# A nanobody against a Caulobacteraceae carrier domain-containing protein

The target, a carrier domain-containing protein from Caulobacteraceae: MIAEQRRAACDPRIDGIVQGLLAKRGRPAVTDLDQDLNEAGLTSVDMVNLMLAVEGEFDIEIPAALMKPEHFRTLRAIEALVAKVTAA

The starting nanobody, numbered sequentially along its chain: QVQLVQSGGGLVQAGGSLRLSCAASVRDITIDIMGWYRQAPGKQRELVADISYGGSTNYADSGKGRFTISRDNAKNTVYLQMNRLKPEDTAVYYCHALWDDGGADFAWGQGTQVTVSS

Predicted structure:
């Protein structure tokens, strides 16, 4: 039996986007899914680029009602947002 | 929580002009950057222009020379004057605002359709 369950890590696509933005800023990788990404080194401009990259990567249009900072503050929040938009 | 209310937009013939406005519903918050992105059907949202609280502007190449961004800090309102519009300017235009009040914060407007007919 093979457990295809999610490891403790984030979706590789979301992880790749966030770690890429951090690396551009010379910041270390974030492994804690609940780490505040602004405290980790991302700026407000990076948050805009993050959300645009997520829309492009998942080929989704995030509704205006969900375009809020709370959905982009952590890796966990971004995963939840993507799941919510793709399930709708 | 900050809400952005957009006005302006609509249908215009090529060569025409439109002015977009976007007002933020805030008091006691300095909004660092305000501006516009646009999204054509099937395309990713792209920057059009933004402007800092101090008046520094940033324009995407697609509208440079035709579009002018300005802001009224007392009203927390940003304006985009779009001249010599082309069919390729057809998109939904979204206002955005960024500020760093205890963390990276932002807001997006509801979107307004701009349609440029030939």
């Amino acid at each position: 039996m093979i457990a295809e369950q999610r490891r403790a890590a984030c979706d590789p696509r979301i992880d790749g986007i966030v770690q890429g933005l951090l690396a551009k800023r010379g910041r270390p990788a974030v492994t804690d899914l609940d780490q505040d990404l602004n405290e980790a080194g991302l700026t407000s401009v990076d948050m805009v680029n993050l959300m645009l990259a997520v829309e492009g990567e998942f080929d989704i249009e995030i509704p205006a009602a969900l375009m809020k900072p709370e959905h982009f503050r952590t890796l966990r929040a971004i995963e939840a947002l993507v799941a919510k938009v793709t399930a709708a | 929580q900050v809400q952005l209310v957009q006005s302006g937009g609509g249908l215009v013939q090529a060569g025409g002009s439109l002015r977009l406005s976007c007002a933020a519903s805030v008091r006691d918050i300095t909004i660092d950057i305000m501006g516009w992105y646009r999204q054509a059907p099937g395309k990713q949202r792209e920057l059009v222009a933004d402007i800092s609280y101090g008046g520094s502007t940033n324009y995407a190449d697609s509208g440079k020379g035709r579009f002018t961004i300005s802001r009224d800090n007392a009203k927390n309102t940003v304006y985009l004057q779009m001249n010599r519009l082309k069919p390729e300017d057809t998109a939904v235009y979204y206002c955005h605002a960024l500020w760093d009040d205890g963390g990276a914060d932002f807001a997006w407007g509801q979107g307004t359709q701009v349609t440029v007919s030939s």

Every structure and outcome here comes from computational prediction, and none has been measured in an experiment.

## CDR3 positions 103, 104 and 106

The mutation p.Ala104Lys, in the binder's CDR3 loop, gives a predicted loss. Ala104 lies against the target's Asn38, Ser44 and Met47, and its backbone hydrogen-bonds to Asn38. With lysine, the model cannot place the binder reliably, perhaps because a long, charged side chain has no room there. The starting sequence remains the working design.

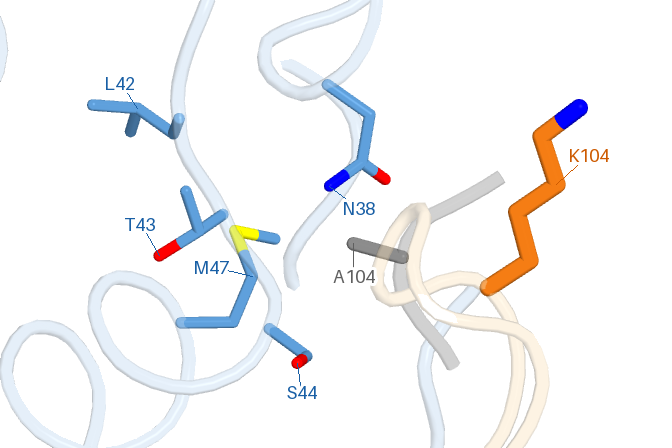
The p.Ala104Lys site near target Asn38, Ser44 and Met47, with the old side chain gray, the new one orange and target residues blue. The close-ups each come from a single predicted structure, whose polar contacts are dashed; the text follows the consensus of the predictions, so the two can differ.

With p.Phe106Pro, also in CDR3, the binder is much less likely to bind, by the model. Phe106 covers a largely hydrophobic patch formed by the target's Met47, Met51, Met67, Lys68, Pro69 and Phe72. The variant has no dependable placement and is dropped. Proline removes the aromatic ring and constrains the backbone, and either could matter.

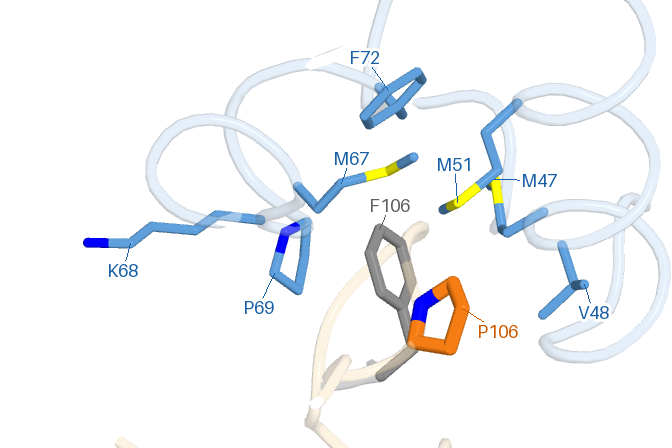
The p.Phe106Pro variant laid onto the earlier design's pose, near target Met47, Met51, Met67 and Phe72.

Predicted binding is essentially unchanged by p.Gly103Glu, which is not kept. The CDR3 glycine only grazes the target's Asn38, whereas glutamate reaches Arg73, in a target loop, and forms a salt bridge. The new ion pair may do little more than repay the cost of taking both charges away from water.

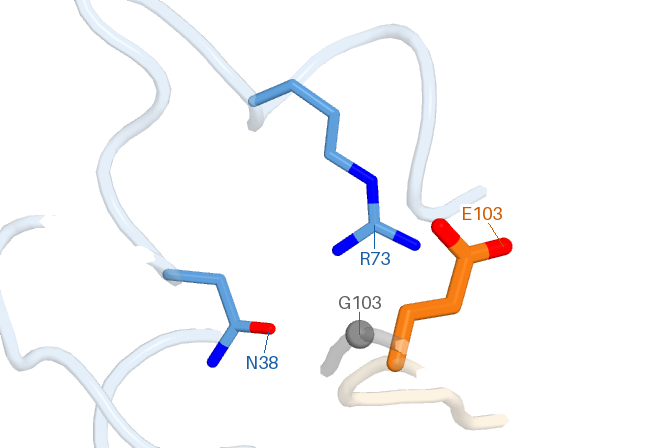
The p.Gly103Glu site with target Asn38 and Arg73.

## The start of CDR3 and the Ser44 helix

A predicted gain follows p.Leu98Ala, and this variant becomes the working design. Leu98 rests on Ser44, Val45 and Val48 of a target helix, while alanine touches only Ser44. Nearby, the binder's Asp100 now meets the target's Thr43 and Ser44 and hydrogen-bonds to the Ser44 backbone. The smaller side chain probably lets the loop settle into a better fit, so a contact can be worth giving up if it keeps a neighbor from its partner.

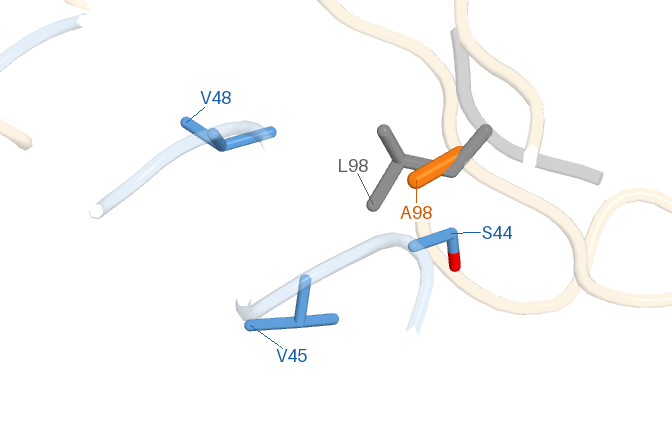
The p.Leu98Ala site with target Ser44, Val45 and Val48.

The model rates p.His96Phe as more likely to bind, so it too is carried forward. His96, at the base of CDR3, touches the target's Val48, but phenylalanine makes no lasting target contact. The binder's Phe106 picks up Val48, while its Asp100 leaves the target's Thr43 and its Ala104 leaves Met47. These exchanges do not clearly explain the result, though a nonpolar ring may support the loop better.

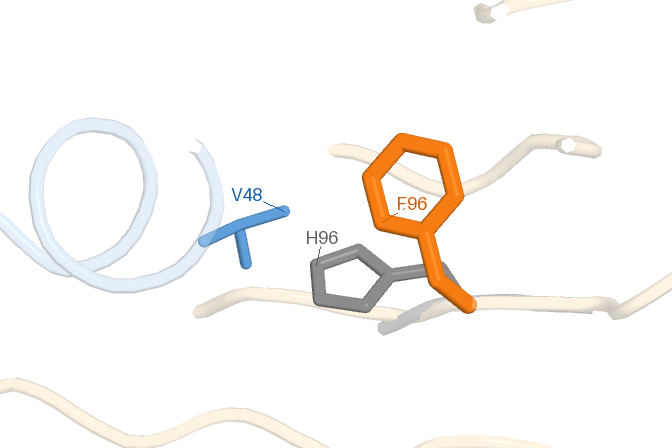
The p.His96Phe site with target Val48.

## Positions 100 and 104 around Thr43 and Ser44

For p.Asp100Ala the prediction is a large loss. In the working design, Asp100 of CDR3 sits against the target's Ser44 and hydrogen-bonds to both its backbone and its side chain. Alanine cannot supply these bonds and only brushes the serine. A new backbone hydrogen bond from the binder's Asp105 to Ser44 apparently fails to compensate, and Asp100 stays.

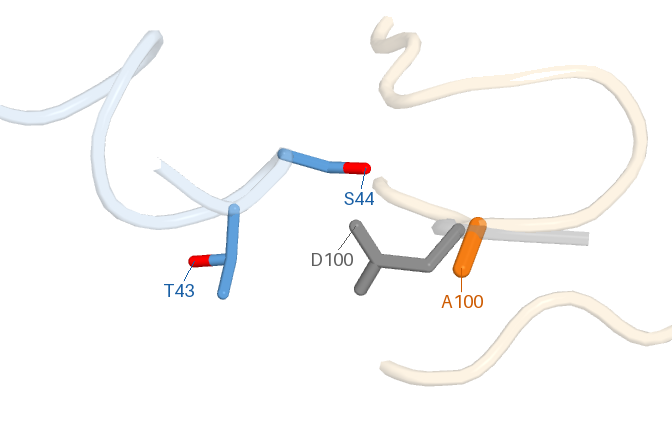
The p.Asp100Ala site with target Thr43 and Ser44.

The variant p.Asp100Leu is far less likely to bind, by the model, and is discarded. Leucine is close to aspartate in size and branching, but has no side-chain oxygen to accept hydrogen bonds from the target's Ser44. The binder's position becomes uncertain, which suggests that filling this space is not enough.

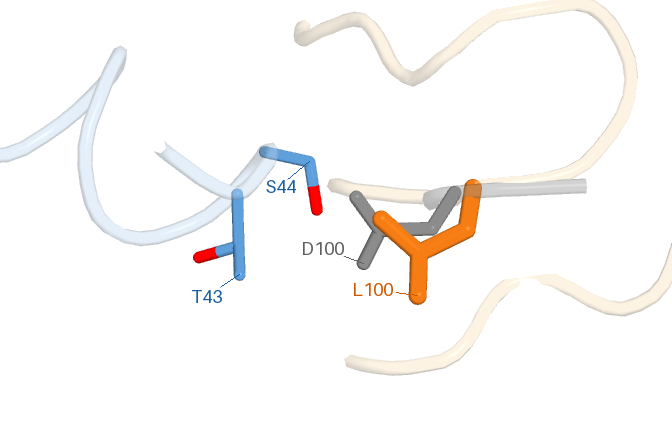
The p.Asp100Leu variant laid onto the earlier design's pose, near target Thr43 and Ser44.

Together, p.Ile33Arg + p.Asp100Glu + p.Ala104Phe produce a large predicted loss, and none is retained. In CDR1, Arg33 leans on the target's Val45, which isoleucine hardly reached. Glu100 keeps the bond to the target's Ser44 backbone but loses the one to its side chain. Phe104 adds contact with the target's Met47 and keeps alanine's backbone bond to Arg73, but gives up that to Asn38. The lost hydrogen bonds are a plausible cause, although no single mutation can be blamed.

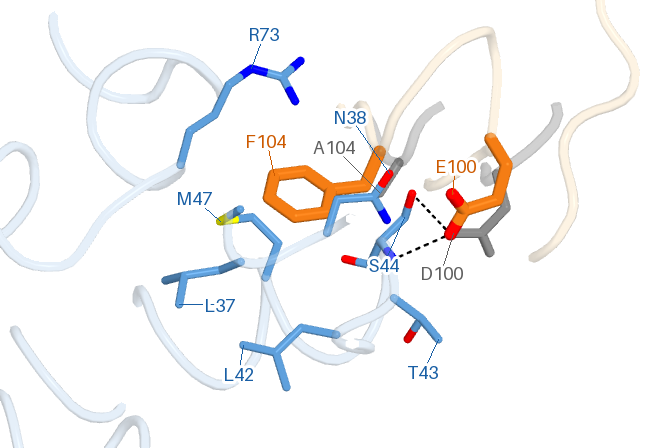
The p.Asp100Glu and p.Ala104Phe sites with target Asn38, Thr43, Ser44, Met47 and Arg73.

Predicted binding falls steeply with p.Asp100Tyr, which is set aside. Tyrosine lies along the target's Thr43 and Ser44 and still bonds to the Ser44 backbone, but aspartate's bond to the serine side chain is gone. The binder's Ala104 loses touch with Thr43, and its framework Tyr37 gains a hydrogen bond to the target's Asn49. A bulky polar residue seems a poor substitute for the compact carboxylate.

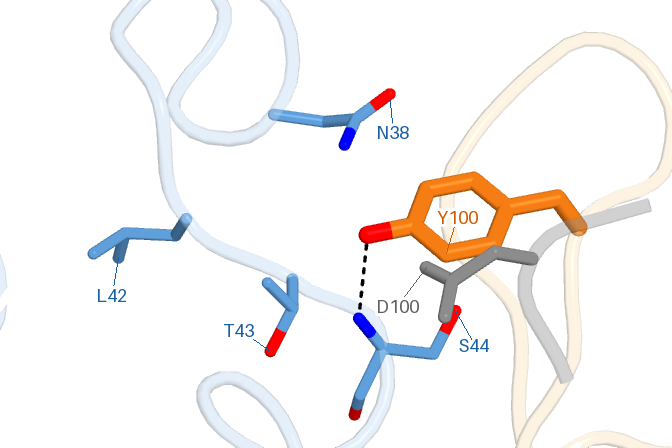
The p.Asp100Tyr site with target Asn38, Leu42, Thr43 and Ser44.

By the model, p.Ala104Leu makes binding much less likely. Leucine extends alanine's contacts to the target's Leu42 and Met47, but the backbone bonds to Asn38 and Arg73 disappear. The binder's Asp100 also loses its hold on the target's Ser44, although its Tyr37 bonds to Asn49. Extra bulk at 104 appears to push the loop out of its hydrogen-bonding position, so alanine remains.

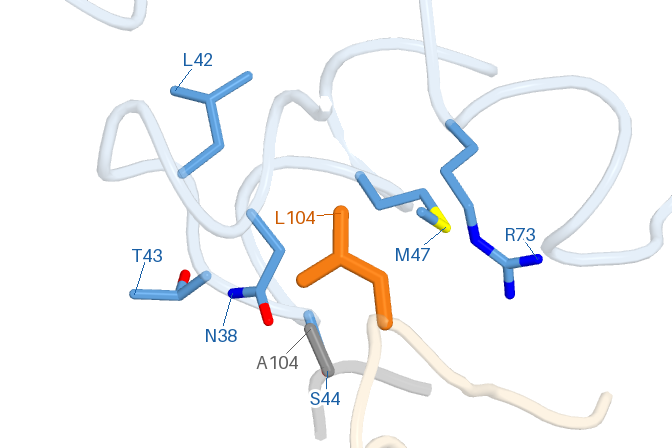
The p.Ala104Leu site with target Asn38, Leu42, Ser44, Met47 and Arg73.

## CDR3 between the methionine patch and Arg73

A large predicted loss accompanies p.Phe106Glu, and the working design stands. Phe106 here covers the target's Val48 as well as Met47, Met51, Met67 and their neighbors. With glutamate, the model finds no trustworthy arrangement of the complex. Burying a carboxylate against these nonpolar side chains would probably be costly.

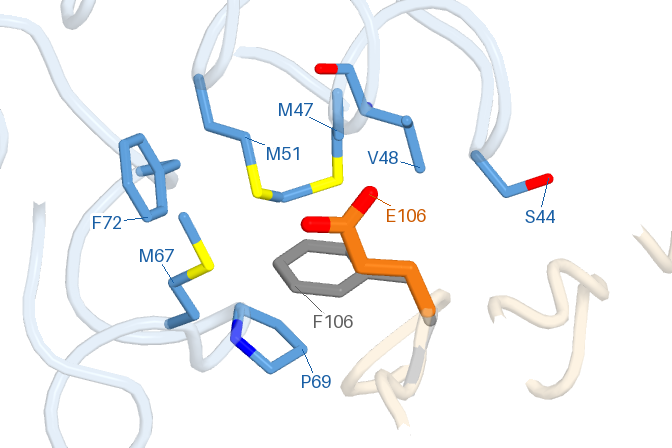
The p.Phe106Glu variant laid onto the earlier design's pose, near target Met47, Val48, Met51 and Met67.

The combination p.Phe96His + p.Ala98Leu + p.Ala104Glu is predicted to bind far less well and is not adopted. It undoes both earlier gains and puts a larger, charged residue where Ala104 meets the target's Asn38, Thr43 and Ser44. Each change could contribute, but the binder's placement is too doubtful to read new contacts from it.

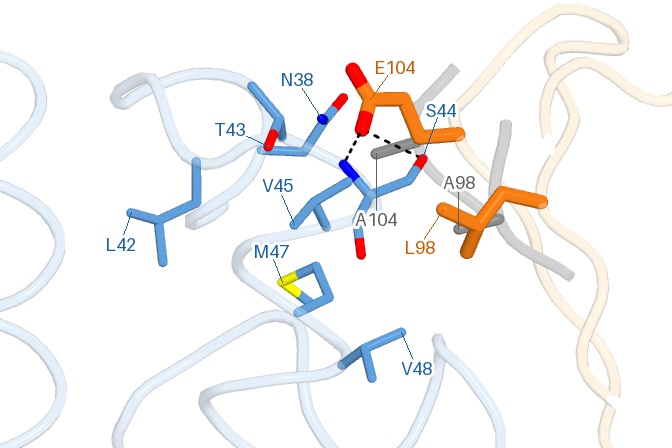
The p.Ala98Leu and p.Ala104Glu sites with target Asn38, Ser44, Val45, Met47 and Val48.

With p.Gly103Leu + p.Asp105Glu + p.Phe106Val comes a predicted gain, and all three CDR3 mutations enter the working design. Leu103 rests against the target's Asn38 and Arg73, where glycine offered almost nothing. Glu105 forms a salt bridge with Arg73, whereas the shorter aspartate only skimmed the target's Ser44 and Pro69. Val106 keeps the target's Met47, Val48 and Met51 but lets go of Met67, Lys68, Pro69 and Phe72.

Elsewhere, the binder's framework Arg45 leaves the target's Met67 and pairs with Glu55. The binder's Phe96 reaches the target's Val48, and its Ala104 trades Asn38 for Met47. The credit belongs to the set as a whole, but it shows that a smaller hydrophobic residue can serve at 106 in this setting.

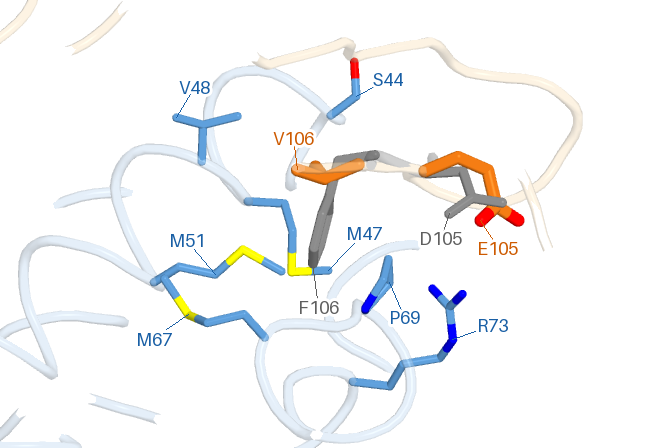
The p.Asp105Glu and p.Phe106Val sites with target Met47, Val48, Met51 and Arg73.

The variant p.Asp100Glu + p.Glu105Asp + p.Val106Phe shows a large predicted loss and goes no further. Phe106 regains the target's Met67, Lys68 and Pro69, but Asp105 forms no salt bridge with Arg73, and the bridge from binder Arg45 to target Glu55 also vanishes. Glu100 again bonds only to the backbone of the target's Ser44. Broader hydrophobic coverage does not seem to offset these polar losses, though the mutations' shares cannot be separated.

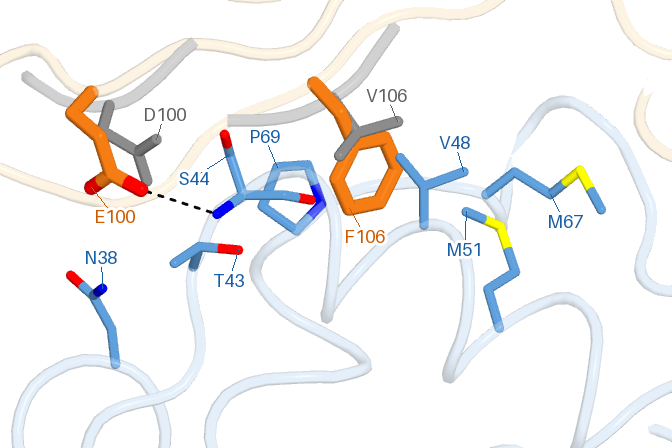
The p.Asp100Glu and p.Val106Phe sites with target Thr43, Ser44, Val48, Met51 and Met67.

## CDR1 and CDR3 around Ser44 and Val45

The model judges p.Ile33Ala + p.Ala98Leu + p.Trp99Asn much less likely to bind, and the set is rejected. Ile33 has only slight contact with the target's Val45, Ala98 touches Ser44, and the Trp99 backbone hydrogen-bonds to that serine. The variant cannot be positioned with any certainty. Restored bulk at 98 is one suspect, but losing the tryptophan or isoleucine could also unsettle the loops.

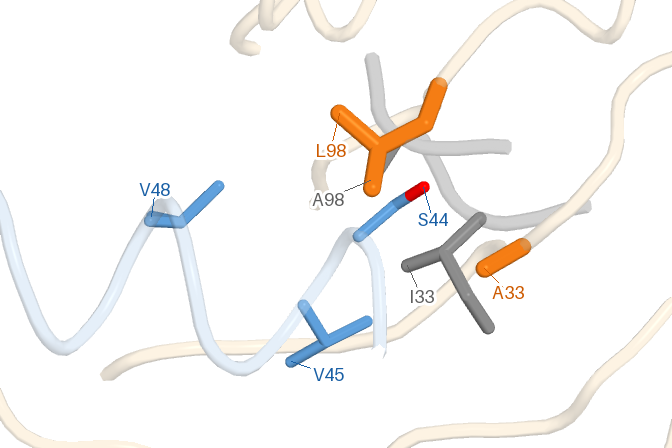
The p.Ile33Ala and p.Ala98Leu sites with target Ser44, Val45 and Val48.

Introducing p.Asp100Pro causes a large predicted loss, so aspartate is retained. Asp100 now lies against the target's Thr43 as well as bonding to Ser44. Proline has no carboxylate and restricts the loop's shape, and no credible binding arrangement emerges. Like the other replacements here, it probably cannot reproduce aspartate's grip on the serine.

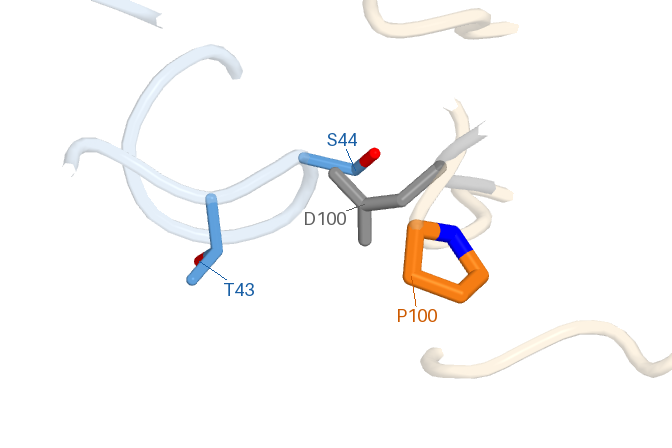
The p.Asp100Pro site with target Thr43 and Ser44.

For p.Ala98Pro + p.Asp100Thr + p.Leu103Ile, predicted binding drops sharply, leaving the working design as it is. The binder shifts on the target. Pro98 still touches the target's Ser44, but Thr100 and Ile103 make no stable contact. The binder's Trp99 loses its bond to Ser44, and its Ala104 leaves Thr43 and Ser44. Much of the loop's attachment is thus gone, with no one mutation shown to be responsible.

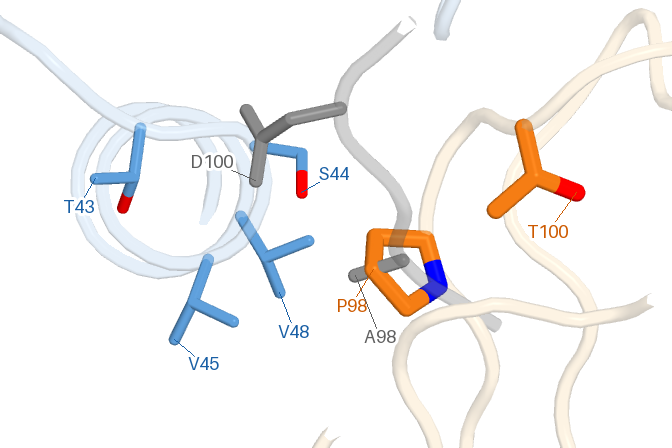
The p.Ala98Pro and p.Asp100Thr sites with target Thr43, Ser44, Val45 and Val48.

The mutation p.Ala104Ile leaves the binder far less likely to bind, by the model, and is not kept. Isoleucine adds the target's Asn38 to alanine's contacts but forfeits the backbone bond to Arg73. The binder's Trp99 loses its bond to the target's Ser44, and Asp100 loses its bond to the Ser44 backbone, while Asp32 of CDR1 bonds to that serine instead. As with leucine, the larger side chain seems to displace the loop.

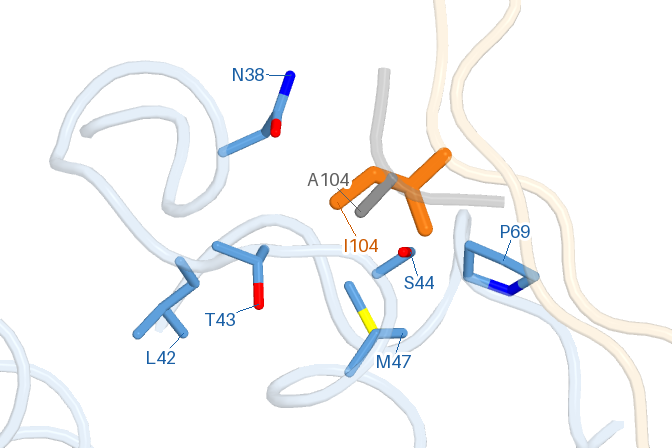
The p.Ala104Ile site with target Asn38, Thr43, Ser44 and Met47.

The prediction for p.Ile33Tyr is about level with the working design, so isoleucine stays. Tyrosine rests against the target's Val45, which the original CDR1 residue scarcely meets. This added contact appears to be tolerated without contributing much.

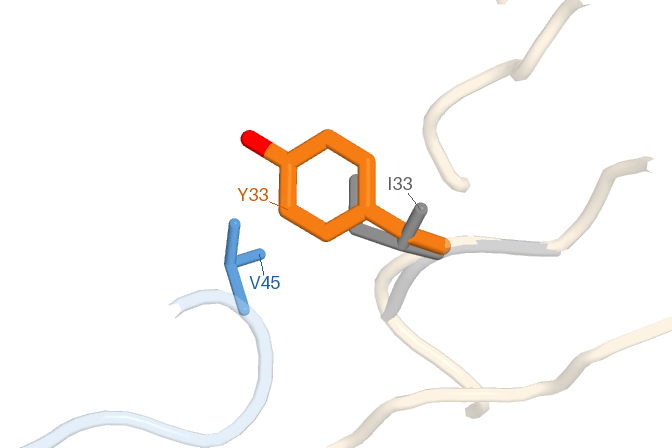
The p.Ile33Tyr site with target Val45.

## What the target wants from a binder

The best design carries p.His96Phe + p.Leu98Ala + p.Gly103Leu + p.Asp105Glu + p.Phe106Val. It shows a large predicted gain over the start, and its interface is modelled with confidence.

Its sequence: QVQLVQSGGGLVQAGGSLRLSCAASVRDITIDIMGWYRQAPGKQRELVADISYGGSTNYADSGKGRFTISRDNAKNTVYLQMNRLKPEDTAVYYCFAAWDDGLAEVAWGQGTQVTVSS

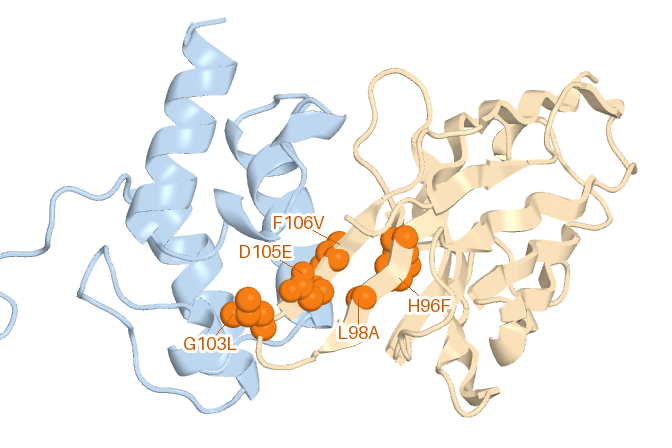
The final complex, with the target pale blue, the binder pale orange and side chains that differ from the start as orange spheres.

The predictions favor a CDR3 that fits closely around the target's Ser44. Binder Asp100 bonds to both the backbone and side chain of that serine, and the Trp99 backbone also bonds to it. Every variant that replaces Asp100 is a large predicted loss, including the combinations containing glutamate. Small side chains suit binder positions 98 and 104, where alanine appears to leave room for these hydrogen bonds.

The target's Met47, Val48, Met51, Leu52 and Met67 call for hydrophobic cover, supplied by the binder's Phe96 and Val106 and its framework Tyr37 and Trp108. Around that patch, the favored design pairs binder Glu105 with target Arg73 and binder Arg45 with target Glu55, and sets Leu103 against the target's Asn38 and Arg73. These features arrive together, so their separate worth is unknown.

The predictions argue against replacing Asp100, adding bulk at 98 or 104, and putting proline or glutamate at 106. Extra contacts from Tyr33 or Glu103 alone bring no clear predicted benefit, and added hydrophobic contact is disfavored when it costs the hydrogen bonds to the target's Ser44.